# A helical minibinder against V-type ATP synthase subunit F

The binder covers a largely hydrophobic face of V-type ATP synthase subunit F from Bacillota. This surface comprises a short helix and adjacent strands, bordered by loops and charged side chains. The binder is 92 residues long and lays three helices across it.

Target sequence: MKFFVLSDKPDVYLGMRLAGMDGAVVENRTEALDKIREIVAAKEVGILLITGELMDQCEPELTAIRRDNRLPVMTRISDRSGESATKGLERYVHESLGINL

Starting binder sequence: SEEKKEELKEAVKELLEIQRGSRKEMKESLEEVFENNGPDNPEAIARAIERIQSKLFRKLQPKVKELLKKFPAEKVEKVVDSLDSAVLKEDD

Predicted structure:
Amino acid sequence: MKFFVLSDKPDVYLGMRLAGMDGAVVENRTEALDKIREIVAAKEVGILLITGELMDQCEPELTAIRRDNRLPVMTRISDRSGESATKGLERYVHESLGINL
Amino acid sequence: SEEKKEELKEAVKELLEIQRGSRKEMKESLEEVFENNGPDNPEAIARAIERIQSKLFRKLQPKVKELLKKFPAEKVEKVVDSLDSAVLKEDD
């Protein structure tokens, strides 16, 4: 199984790279979606880690991609540059359950 | 300039050594979670990743952030790529 980190935050990317995970830094939604489609087509990655703000920008397209592909599993990781753990949890609950907190 | 370049190399080398044992633990934890739950339980995988990222951020991310105050991310990335290969070879 292979992991890949995709982020617009260099400190998150470098931290994960130092922990031994492959990845890429992208600057915007267009670059991210191009990379995600490449990763999905290559079928070598089992788990794709995406920082939350970048993932949010890509979500309309990610819904379609996830519908058509079981792998990679796309998982949100913490975005240190502005998001608290509480805010991330509220967004997750709202998006998954439709409940406002 | 050469003094700062050497400073960057030593800082990255230290970070790579600190994370050597954690890299194996993280990989094994994620593989176990994926094997036990598969792609049909992404919430279990997300929880495992949150735990691993919390440990990583506590020890490593403050140091990476301080390094990026001194050096451009592109230079840090190039040094990480160079030294990561060298550190792995020193394990023989």

All structures and outcomes here come from a structural model and are plausible but untested predictions. Each round makes swaps in the parent, the best design so far, and is compared with it. Residues belong to the binder unless marked as the target's.

## The target helix and the neighboring loop

Round 1 swaps F to L at position 57 and V to L at position 64, both in helix 2. F57 rests on target loop residues S78 and R80, and V64 on target D11 and L14. The pair is predicted to diminish binding, and the parent stays. The variant cannot be placed reliably, so neither leucine's fit can be judged.

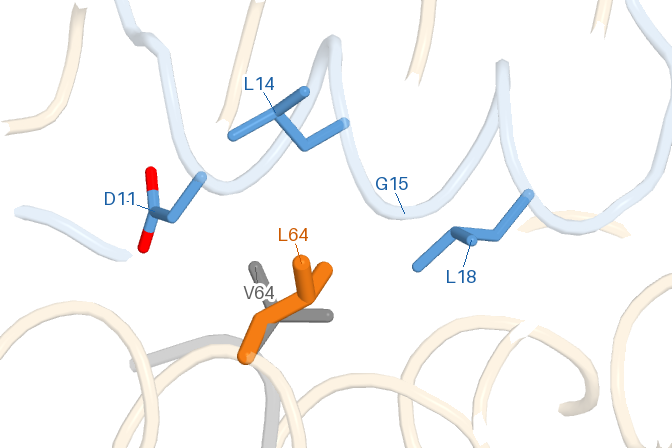
V to L at position 64, overlaid on the parent's pose near target D11, L14, G15 and L18, with the old side chain gray, the new one orange and target residues blue. Here and below, any dashes link polar atoms that lie close in one sampled model; the discussion ignores those that don't recur across predictions.

Round 2 swaps Q to N at position 19, Q to E at position 53 and V to I at position 80. Q19 grazes target L18, Q53 lies against target I77 and S78 and hydrogen-bonds to the latter's backbone, and V80 meets target R17 and L18. Together they are predicted to boost binding, and all carry forward. N19 has no lasting contact, while E53 and I80 keep their predecessors' partners. Isoleucine may cover target L18 more fully, though no swap can be credited alone.

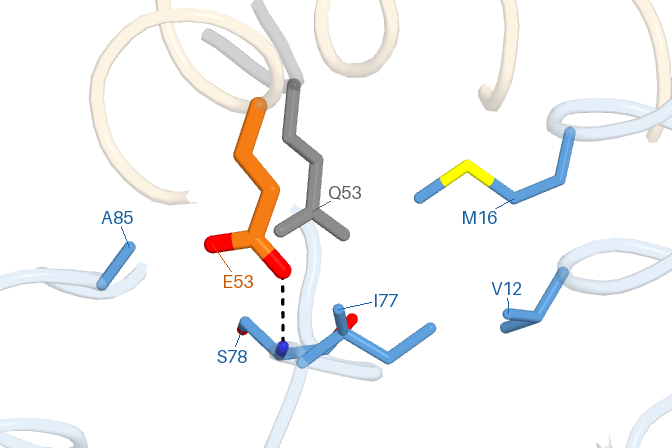
Q to E at position 53, with target V12, M16, I77 and S78.

Round 3 swaps Q to E at position 61 and E to R at position 77. Q61 hydrogen-bonds to target D11, while E77 hydrogen-bonds to target Y13 and leans on it and target L14. These swaps are predicted to diminish binding and are dropped. The pose is uncertain, but charge repulsion is plausible: E61 would face target D11, and R77 would lie near target R17.

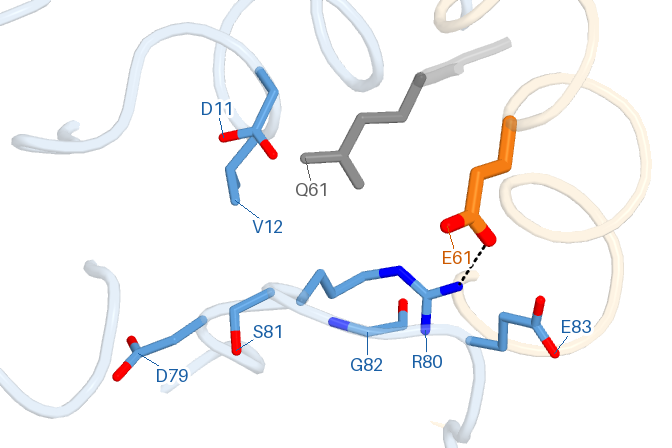
Q to E at position 61, with target D11, D79, R80 and S81.

## The strands and the rim

Round 4 swaps L to Y at position 30 and V to I at position 76. L30 sits on target F3, and V76 on target L14. The result is a predicted boost in binding and a new parent. Y30 spreads over target M1, K2, F3 and G46, while I76 stays on target L14. The pose shifts, bringing V33 onto target I47 and I52 onto target F3. A broad ring may suit this strand surface, though the gain belongs to the pair.

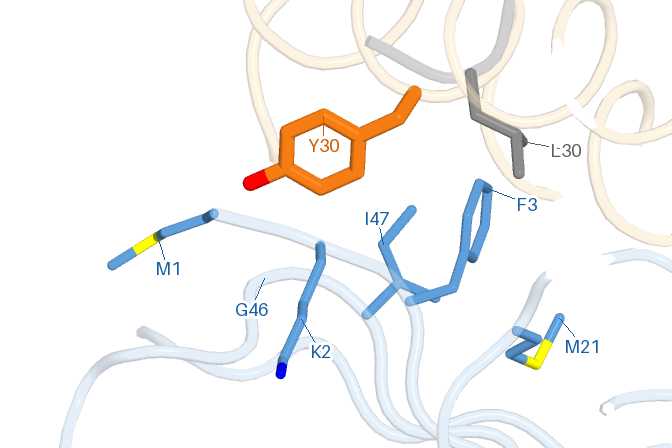
L to Y at position 30, with target M1, K2, F3 and G46.

Round 5 swaps P to N at position 39 and I to W at position 80. P39, in a loop, touches target L71, and I80 lies over target R17 and L18. Binding is predicted to diminish sharply, so neither is kept. No dependable pose emerges. Tryptophan may be too bulky against the target helix, and losing proline may loosen the binder's loop.

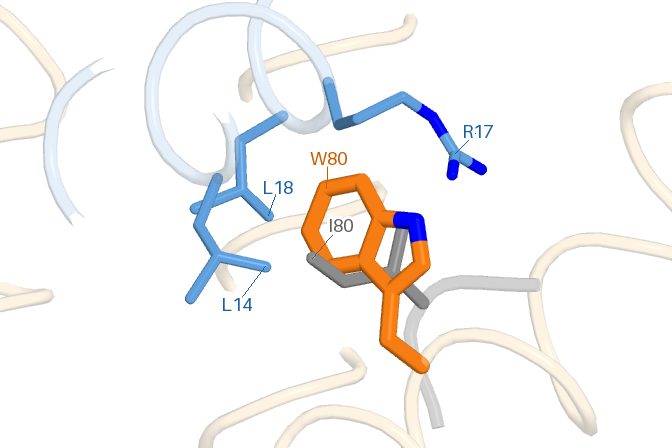
I to W at position 80, overlaid on the parent's pose beside target L14, R17 and L18.

Round 6 swaps I to L at position 45 and L to E at position 68. I45 contacts target V73, and L68 covers target D11 and L14. The combination is predicted to diminish binding greatly and is discarded. With the placement unresolved, any reason is tentative, but glutamate would put a negative charge beside target D11 and remove hydrophobic cover from target L14.

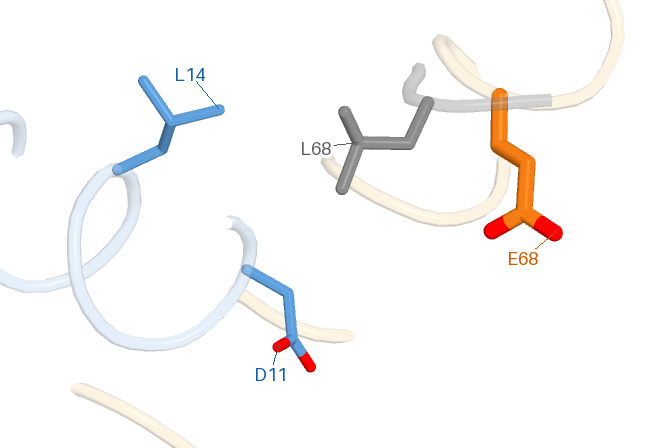
L to E at position 68, overlaid on the parent's pose beside target D11 and L14.

Round 7 swaps D to Y at position 40 and A to G at position 46. D40 only brushes target R70, as A46 does target L89. Predicted binding is essentially unchanged, and the parent stands. Y40 reaches target V73, G46 makes no steady contact, and P39 leaves target L71. The gains and losses at this rim may cancel.

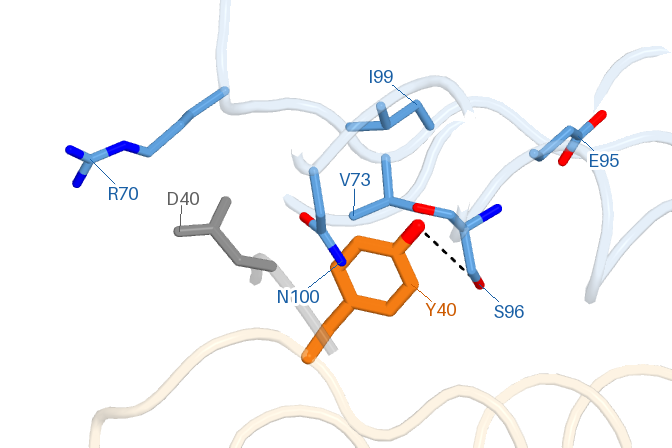
D to Y at position 40, with target R70 and V73.

## Along the helix, from target D11 to A19

Round 8 swaps K to L at position 55 and K to R at position 65. K55 has no regular partner, and K65 lies against target D11. This pair is predicted to boost binding and joins the parent. L55 just reaches target A19, and R65 adds a salt bridge to target D11. Arginine's broad charged tip pairs well with a carboxylate, a plausible reason for the gain, although leucine may contribute.

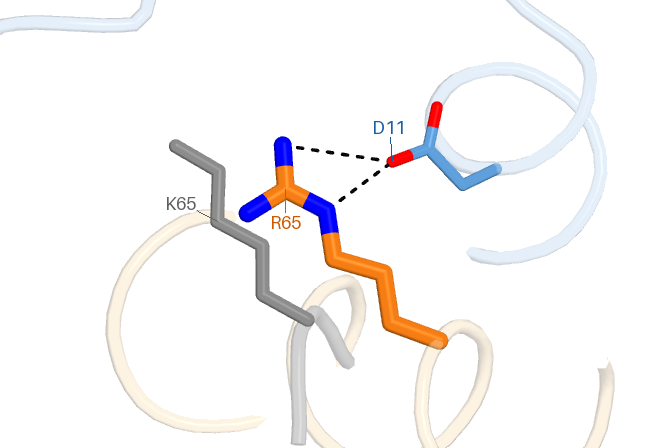
K to R at position 65, with target D11.

Round 9 swaps S to D at position 22 and I to F at position 80. S22 sits against target A19, and I80 against target L14, R17 and L18. The swaps are predicted to diminish binding strongly, leaving the parent in place. D22 loses its contact, and N19 loses a hydrogen bond to the backbone of target L18. F80 keeps the same partners, but as with tryptophan, a ring may crowd them. Aspartate is also a poor match for a nonpolar patch.

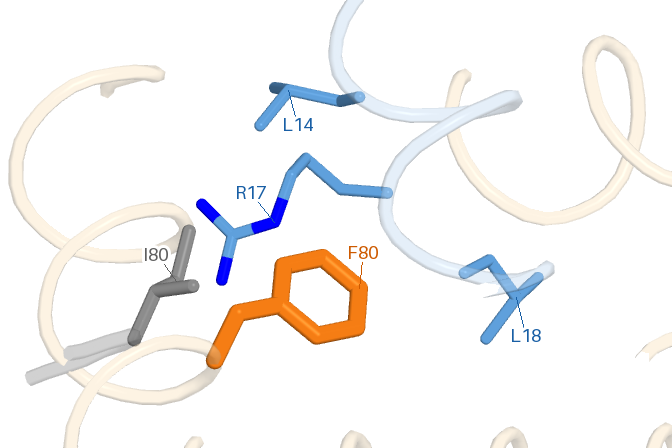
I to F at position 80, with target L14, R17 and L18.

Round 10 swaps I to Y at position 45 and R to Y at position 65. I45 rests on target I47, and R65 forms its salt bridge with target D11. The variant is set aside, as it is predicted to diminish binding. Y45 touches target I47, V73, T75 and Y92 and hydrogen-bonds to target T75, but Y65 hardly reaches target D11. The lost charge pair may outweigh those additions, or the ring at 45 may unsettle nearby packing.

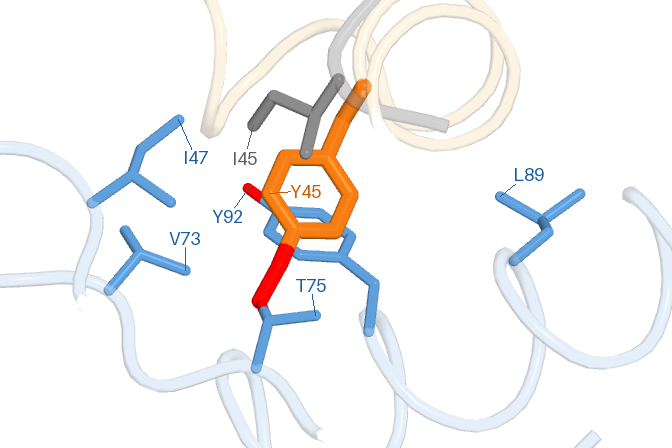
I to Y at position 45, with target I47, V73, T75 and Y92.

Round 11 swaps S to G at position 22, L to F at position 60 and L to R at position 83. S22 touches target A19, L60 lies across target G15, L18 and A19, and L83 skims target L18. A steep drop in binding is predicted, and all are dropped. G22 barely meets target A19, F60 keeps leucine's partners, and R83 finds none. The contacts explain little, though glycine may weaken helix 1 and phenylalanine may fit awkwardly.

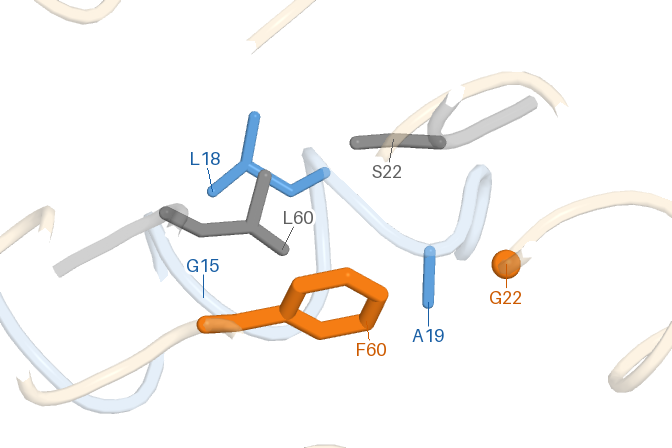
L to F at position 60 and S to G at position 22, with target G15, L18 and A19.

Round 12 swaps L to M at position 15 and L to I at position 60. Both leucines touch target L18, and L60 also covers target G15 and A19. The changes are predicted to diminish binding and are not retained. M15 holds on to target L18, but I60 loses it. Given the phenylalanine variant too, leucine's shape may best suit the shallow spot above target G15.

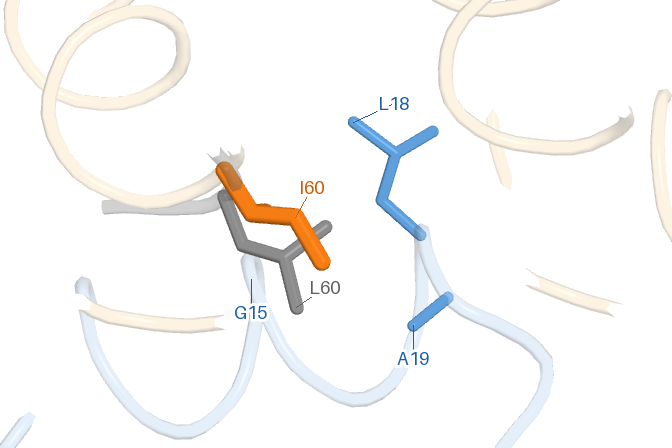
L to I at position 60, with the parent overlaid on the new pose beside target G15, L18 and A19.

Round 13 swaps V to I at position 64 and D to N at position 84. V64 contacts target D11 and L14, and D84 forms a salt bridge with target R17. A boost in binding is predicted, and both carry forward. I64 keeps the same partners, while N84 hydrogen-bonds to the backbone of target R17. That bond may be worth more than an exposed charge pair. Isoleucine may also add bulk while keeping valine's branching near the backbone, which the leucine of round 1 lacks.

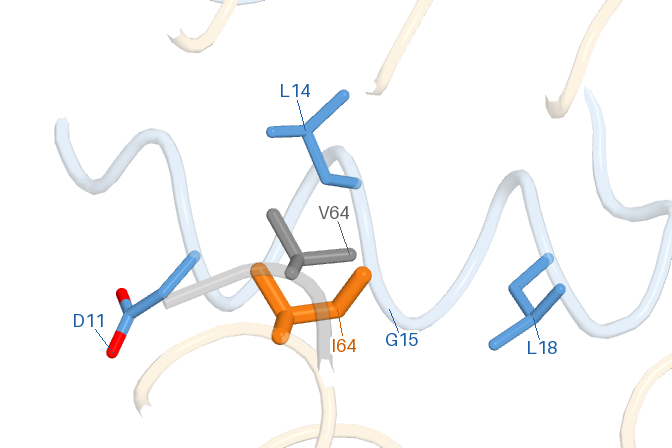
V to I at position 64, with target D11, L14, G15 and L18.

## Across the strands, loops and helix edge

Round 14 swaps R to M at position 23 and I to V at position 49. R23 lies along target A19 and G20, and I49 on target L49 and T75. Binding is predicted to stay about level, so the parent remains. M23 keeps arginine's contacts, suggesting that these need only a nonpolar stem. The shorter V49 merely grazes target L49, T75 and R76.

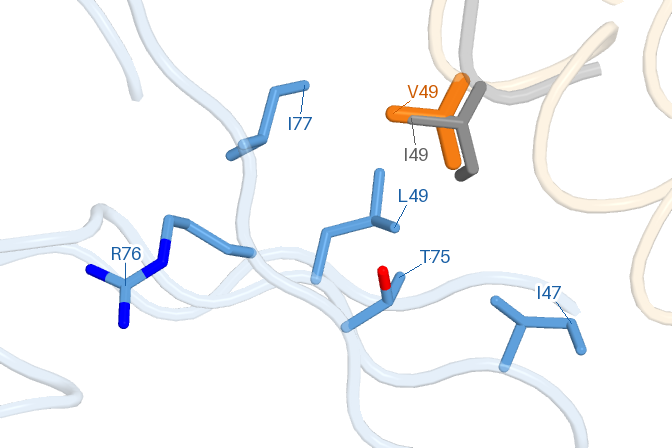
I to V at position 49, with target L49, T75 and R76.

Round 15 swaps I to R at position 18, P to A at position 42 and I to V at position 64. I18 meets target L18, P42 brushes target Y92, and I64 covers target D11 and L14. The set is predicted to diminish binding markedly and is abandoned. R18 and A42 make no stable contact, V64 keeps its partners, and N19 and S22 lose their hold on target L18 and A19, respectively. Replacing a hydrophobic neighbor of target L18 with a charge may loosen this end of helix 1.

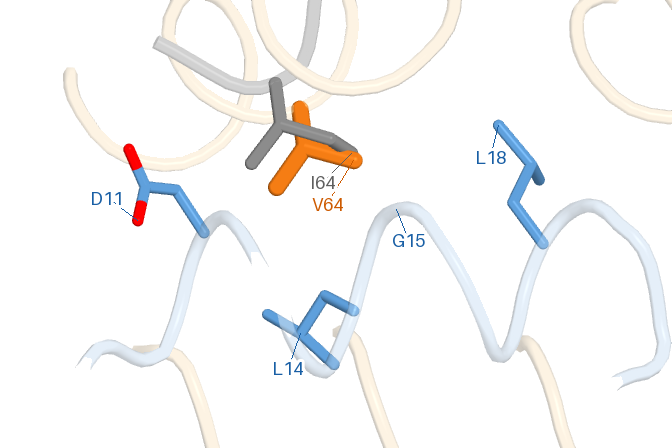
I to V at position 64, with target D11, L14, G15 and L18.

Round 16 swaps I to V at position 49 and F to N at position 57. I49 touches target L49 and T75, and F57 leans on target R80. These are predicted to boost binding, giving a new parent. V49 again makes only glancing contact. N57 still touches target R80 and hydrogen-bonds to the backbone of target S78 and R80, while Q61 gains a hydrogen bond to target D79. Since V49 also appears in the neutral round 14, asparagine is the likelier cause: its amide can pair with exposed loop backbone, as phenylalanine and leucine cannot.

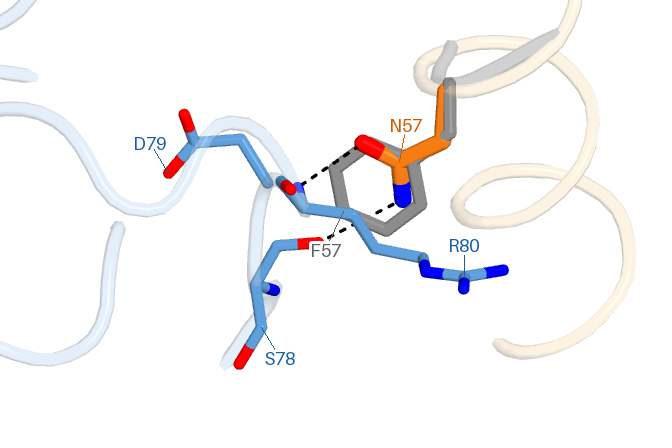
F to N at position 57, with the parent overlaid on the new pose beside target S78, D79 and R80.

Round 17 swaps F to L at position 34 and A to V at position 73. F34 spans target M1, K2, F3, G46 and I47, while A73 scarcely touches target L14. Predicted binding diminishes substantially, and the parent is kept. L34 retains only target M1, whereas V73 gains target P10, Y13 and L14. Losing the ring's wide coverage is the likely cost.

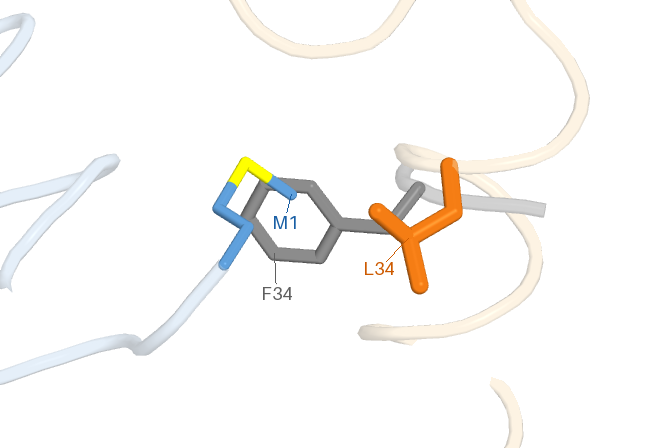
F to L at position 34, with the parent overlaid on the new pose beside target M1.

Round 18 swaps N to G at position 37 and A to F at position 73. N37 has no steady partner, and A73 grazes target L14. No appreciable change in binding is predicted, and neither is adopted. G37 stays clear of the target, and F73 lies on target P10, Y13 and L14. This edge seems to accept bulk without rewarding it, which points further toward position 34 in round 17.

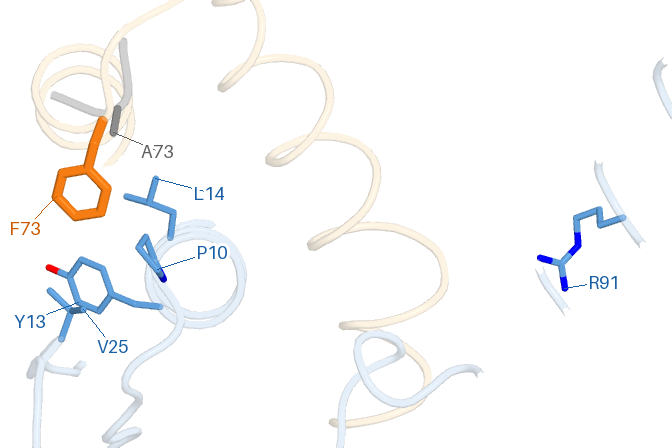
A to F at position 73, with target P10, Y13 and L14.

## What this target wants

The best design is the parent from round 16, which carries the swaps of rounds 2, 4, 8, 13 and 16. Its modelled interface is confident, and it is predicted to bind far better than the start.

Final binder sequence: SEEKKEELKEAVKELLEINRGSRKEMKESYEEVFENNGPDNPEAIARAVERIESLLNRKLQPKIRELLKKFPAEKIEKVIDSLNSAVLKEDD

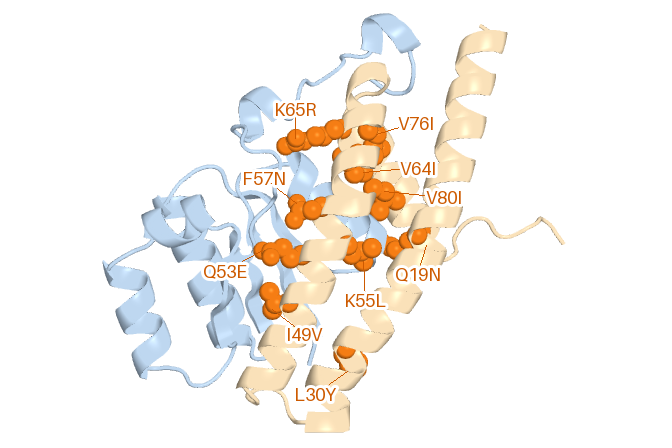
The whole final complex, with the target pale blue, the binder pale orange and side chains that differ from the start as orange spheres.

Because swaps come in groups, preferences at single positions are inferences. On the target helix, the predictions favor medium aliphatic side chains: L15, I18, L60, I64 and I80 around target L14, G15, L18 and A19, with a small S22 alongside. On the strand patch around target M1, F3 and I47, they favor the aromatic rings of Y30 and F34, supported by I45 and I52.

The polar border favors matched partners. R65 pairs with target D11 and D79, Q61 hydrogen-bonds to both, and E77 and D81 engage target Y13 and R17, respectively. E53 and N57 bond to the backbone of the target loop at S78 to R80, and N19 and N84 to backbone near the end of the target helix.

The predictions argue against rings at positions 60 and 80, acids at 61 and 68 near target D11, charges at 18 and 22, and a smaller side chain at 34. Extra packing at rim positions 40 and 73 brings no evident gain.